An arginine on a helix of this putative acetyltransferase offers a binder both a positive charge and a long stem to pack against. Our binder is an antibody Fv, numbered sequentially along each chain. Every structure and binding outcome here comes from computation, with nothing measured.

Target: MEVIHDKVNNRFVINIDGLDSFVEYSLNEKEMNLYHTYTPPQLRGKGLAEKVVLSAIEYAKENSLKVIPSCSYVAVFMQRHPEYSELLK

Starting Fv: VH: QVQLQQSGAELVKPGASVKLSCKASGYTLTDSSLQWVKQRPGQGLEWIGEIIPVDEDANYNQKFKGKATLTVDTSSSTAYMQLSSLTSEDSAVYYCANYYGYIVYWGQGTTLTVSS VL: DVVMTQTPLSLPVSLGDQASISCRSSQSLPKSYSYLGLHWYLQKPGQSPKLLIYKASERASGVPDRFSGSGSGTDFTLKISRVEAEDLGVYFCSQLLGSITTFGGGTKLEIK

That arginine is R80, initially paired with VH E50 and hydrogen-bonded by CDR-L3. Residues marked VH or VL are the binder's; unmarked ones are the target's. Each mutant is built on the baseline, the best design so far.

True or false: VH Y102F with VL S32Y and G37N is predicted to outperform the baseline. Result: false, it falls far short. VH Y102 had packed on Q79, VL S32 had hydrogen-bonded to S85, and VL G37 had grazed Q79. The mutant finds no reliable placement, and we cannot single out a cause.

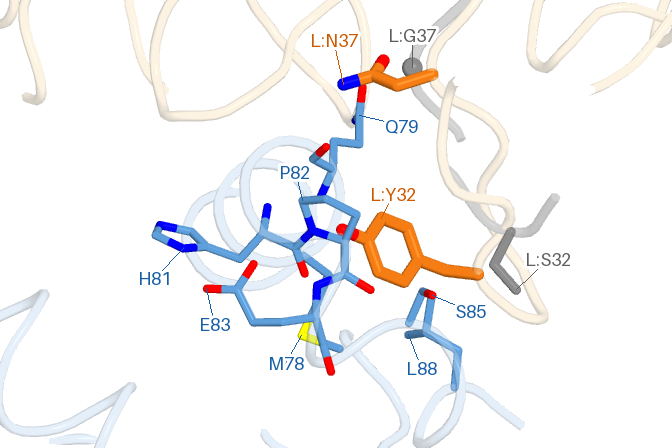
VL S32Y and G37N, overlaid on the earlier pose near Q79 and S85, with old side chains gray, new ones orange and target residues blue. In every panel, a dashed line is a polar contact in that particular model; the text counts only contacts that most of the models share.

Is VL L97F, in CDR-L3, a stronger predicted binder? Result: yes, stronger, and it becomes the baseline. The leucine packed on P82, yet the phenylalanine has no lasting contact. The pose shifts, bringing VH I52 onto V76 and VH D55 onto Y73, so the benefit may be indirect.

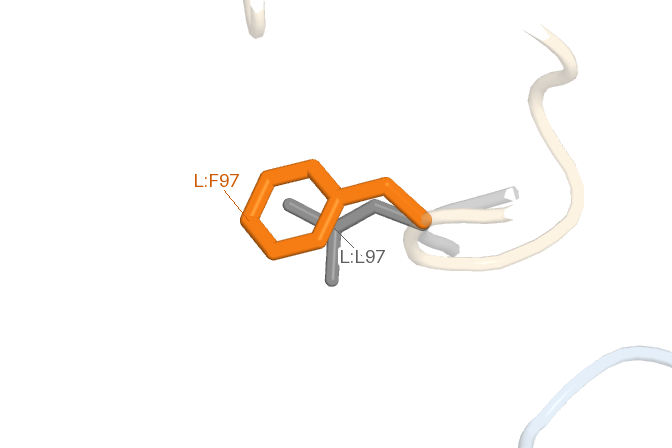
VL L97F, with the old binder overlaid on the new pose and no target residue near enough to draw.

Would you check whether VH S33A and D55Y with VL Y33S make a better predicted binder? Result: yes, far better, and we keep all three. In CDR-H2, VH D55 packed only on Y73. The tyrosine packs on T37, Y38, T39, R44, A49 and Y73, and hydrogen-bonds to T37 and the backbones of T37, Y38 and G45. VH position 33 still only brushes V76 and R80, while VL position 33 lets go of P82 and E83. The tyrosine looks important, but three substitutions share this gain.

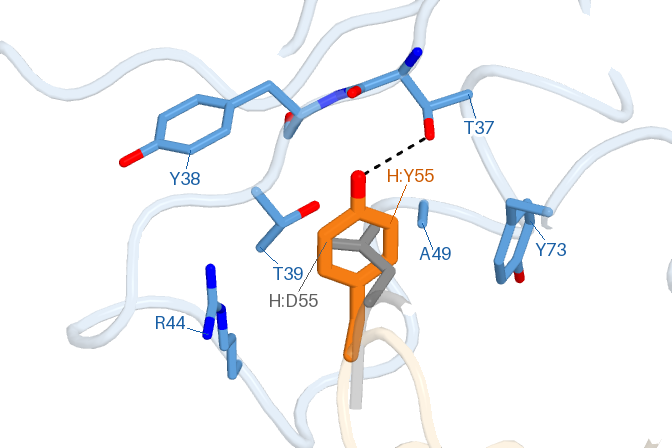
VH D55Y among T37, Y38, T39, R44, A49 and Y73.

Judge VH G101H with VL G37Q and L96M: does predicted binding drop? Result: yes, steeply. VL L96 had packed on R80 and P82, while the glycines made little or no contact. No dependable pose emerges, perhaps because side chains crowd the spaces glycine left open.

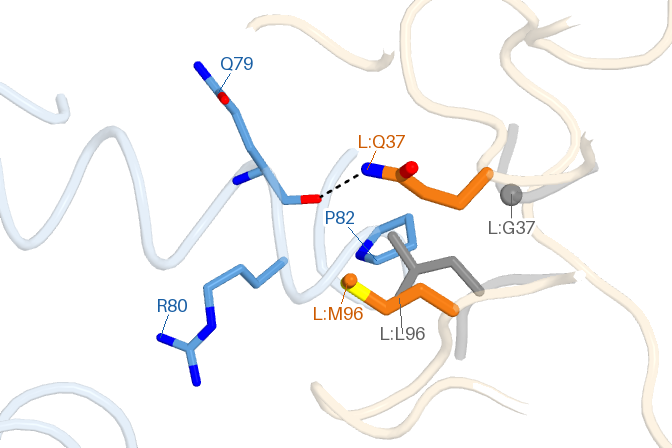
VL L96M and G37Q near Q79, R80 and P82.

Can we order VH Y55D without expecting to lose binding? Result: no, predicted binding drops sharply. The aspartate keeps only the packing on Y73, and VH D57 loses hydrogen bonds to the G45 and K46 backbones. This isolates the tyrosine's value: its ring probably fills space, and its hydroxyl reaches partners, that a short acid cannot.

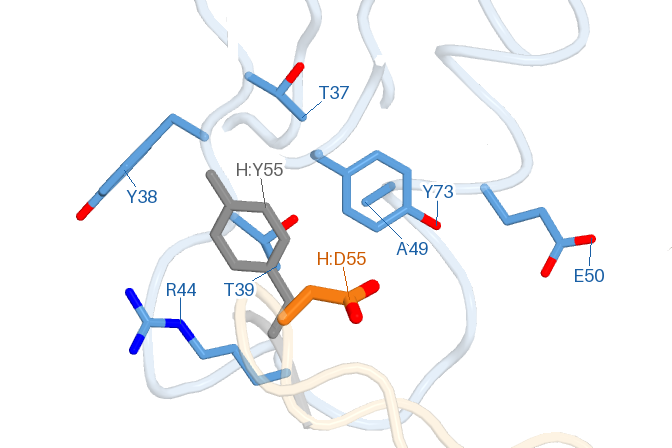
VH Y55D beside T37, Y38, R44 and Y73.

True or false: VH D31N, in CDR-H1, is predicted to beat the baseline. Result: false, it does far worse. The aspartate only skims S72, V76 and Q79, yet its neutral counterpart leaves the Fv without a credible pose. Such light contacts do not explain the loss.

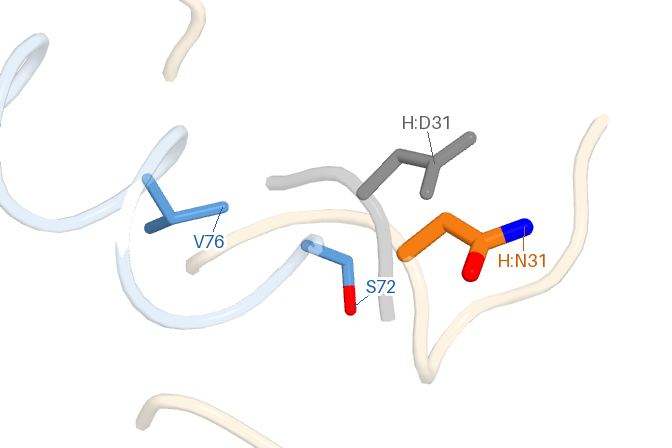
VH D31N, overlaid on the earlier pose near S72 and V76.

Is VL L96I a stronger binder in the model? Result: no, about equivalent, so leucine stays. Both isomers pack on R80 and P82, suggesting that this spot accepts a medium hydrophobic side chain with either branching.

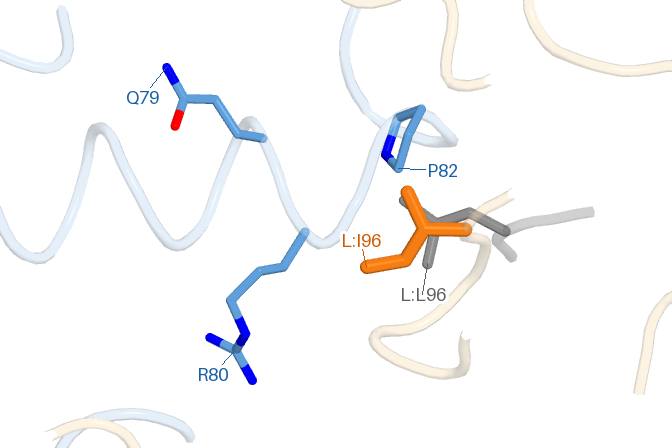
VL L96I beside Q79, R80 and P82.

Could you tell me whether VL L96R is the better predicted binder? Result: no, it is poorer. The arginine retains leucine's packing and adds a hydrogen bond to the R80 backbone, but it sets one positive charge beside another. VL S99 also loses its hold on R80. Repulsion plausibly outweighs the new bond.

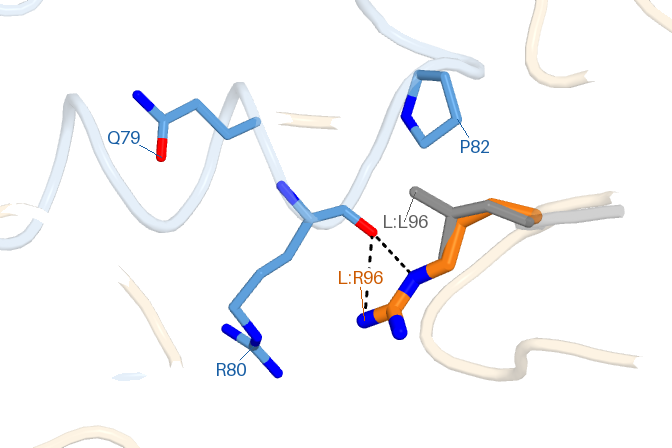
VL L96R beside Q79, R80 and P82.

Judge VH L29F with VL S32R and G98K: does modelled binding fall? Result: no, it climbs, and this is our new baseline. VL R32 packs on E86, which serine hardly reached. VL K98 keeps glycine's backbone hydrogen bond to E83 and adds packing there. VH position 29 has no stable target contact either way, while VH D57 trades G45 and K46 for hydrogen bonds to Y73 and the target's E50 backbone. Long, positive side chains may suit this acidic patch, though no substitution earns the credit alone.

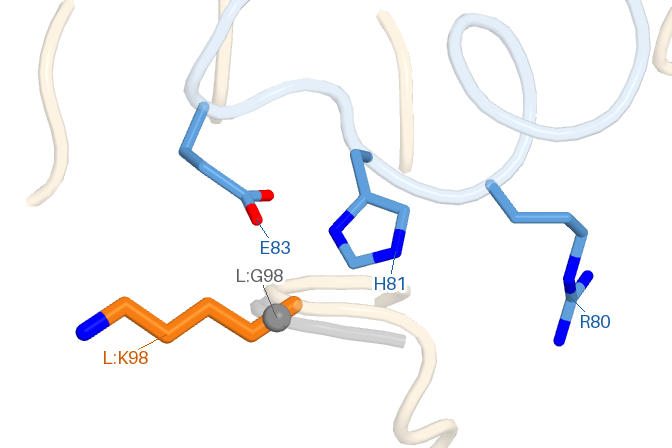
VL G98K beside R80, H81 and E83.

Can we order VH I52Y and D57S with VL F97L and expect binding to hold? Result: no, the prediction is far worse, with no trustworthy pose. VH I52 had packed on Y73 and V76, VH D57 had supplied those hydrogen bonds, and VL F97 had come to rest on E83. Crowding, lost bonds or lost packing could each contribute.

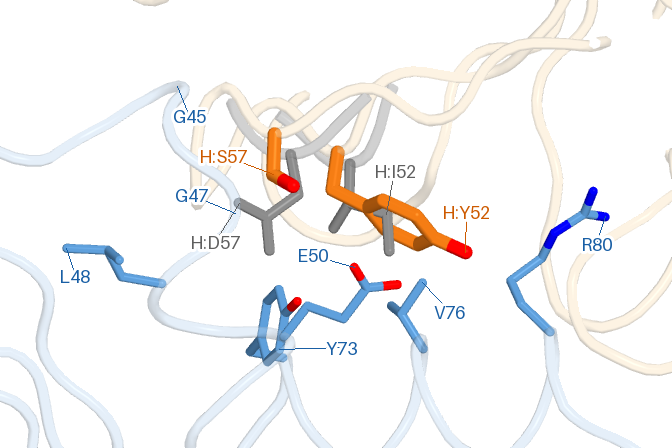
VH I52Y and D57S, overlaid on the earlier pose near target E50, Y73 and V76.

True or false: VH Y55D and Y102L with VL R32K should outperform the baseline in the model. Result: false, they underperform badly. VL K32 adds a salt bridge to E86, but VH D55 retains only A49 and Y73, and VH L102 loses the packing on Q79. The salt bridge apparently cannot make up for two missing rings.

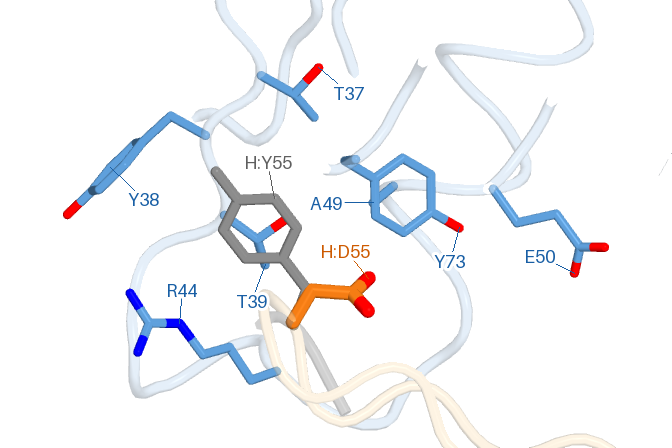
VH Y55D near T37, Y38, A49 and Y73.

Is VH Y99H with VL R32G and S99G predicted to bind more strongly? Result: no, far more weakly. In CDR-H3, the histidine gains a hydrogen bond to R80 but gives up tyrosine's packing on Q79. VL G32 scarcely reaches E86, and VL G99 keeps its backbone bond to R80 while leaving H81. All three side chains shrink, so lost packing is a reasonable suspect.

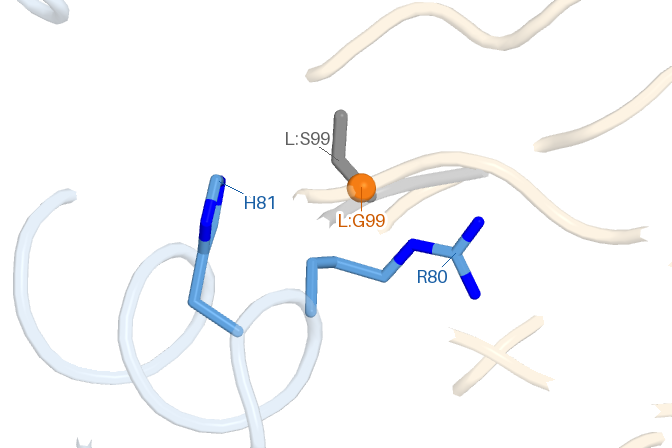
VL S99G beside R80 and H81.

Would you check VH Y55D alone on this baseline: is it the better predicted binder? Result: no, it is poorer. The aspartate hydrogen-bonds to T39 and packs on A49 and Y73, but abandons T37, Y38, R44 and G45. One new bond seems a poor trade for that network.

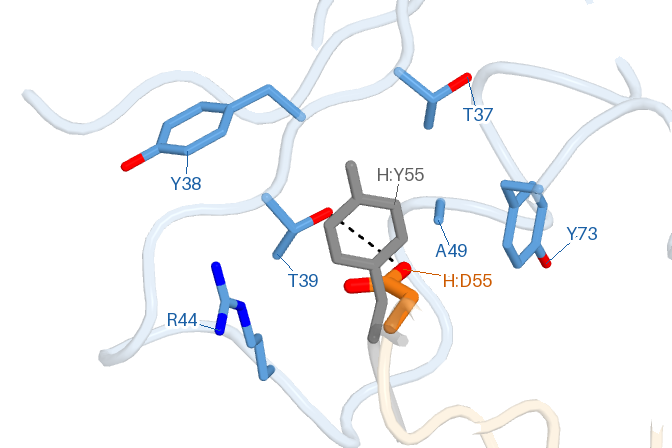
VH Y55D near T37, T39, A49 and Y73.

Judge VH Y55D and G101N with VL F97M: does computed binding decline? Result: yes, greatly. VH D55 again keeps just T39, A49 and Y73. VH N101 loses glycine's backbone hydrogen bond to Q79, and VL M97 only grazes E83, where phenylalanine packed. Since VH Y55D alone costs less, the other substitutions probably add to the damage.

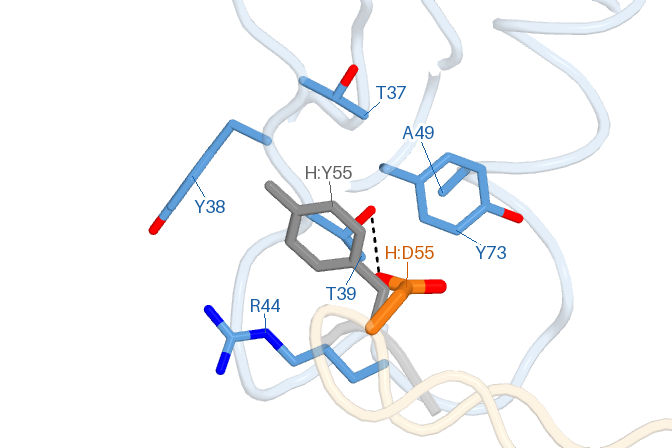
VH Y55D among T37, Y38, T39, R44, A49 and Y73.

Can we order VL R32Y, in CDR-L1, without an expected loss? Result: no, predicted binding drops. The tyrosine still packs on E86 and adds a hydrogen bond, but VL S33 leaves P82 and VH Y102 leaves Q79. The ring may displace its neighbours, and it lacks arginine's complementary charge.

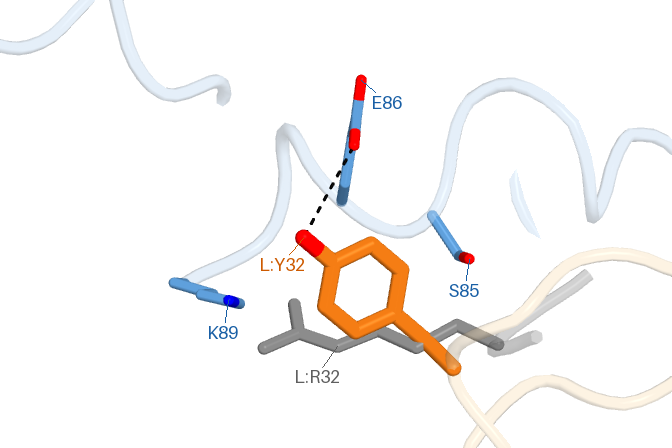
VL R32Y beside S85, E86 and K89.

The best design therefore carries VH L29F, S33A and D55Y with VL S32R, Y33S, L97F and G98K, and is predicted to bind far better than the start.

Final Fv: VH: QVQLQQSGAELVKPGASVKLSCKASGYTFTDSALQWVKQRPGQGLEWIGEIIPVYEDANYNQKFKGKATLTVDTSSSTAYMQLSSLTSEDSAVYYCANYYGYIVYWGQGTTLTVSS VL: DVVMTQTPLSLPVSLGDQASISCRSSQSLPKRSSYLGLHWYLQKPGQSPKLLIYKASERASGVPDRFSGSGSGTDFTLKISRVEAEDLGVYFCSQLFKSITTFGGGTKLEIK

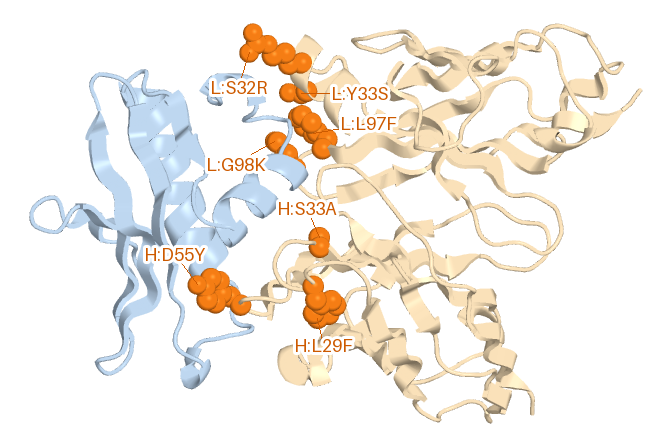
The final complex, target pale blue and binder pale orange, with side chains changed from the start as orange spheres.

What does this target want? The predictions most clearly favor tyrosine at VH 55, lying between the T37–Y38 strand and Y73. Around R80, they favor the acidic VH E50, hydrogen bonds from VL S99 and T101, and leucine or isoleucine at VL 96. They also prefer phenylalanine at VL 97, aspartate at VH 31, and arginine over tyrosine at VL 32, facing E86.

Support is less direct, because substitutions came together, for VL K98 at E83, VH I52 and D57 at Y73, and VH Y99, G101 and Y102 around Q79. The predictions discourage a short acid at VH 55, a positive charge at VL 96, and trading broad packing for a single polar bond.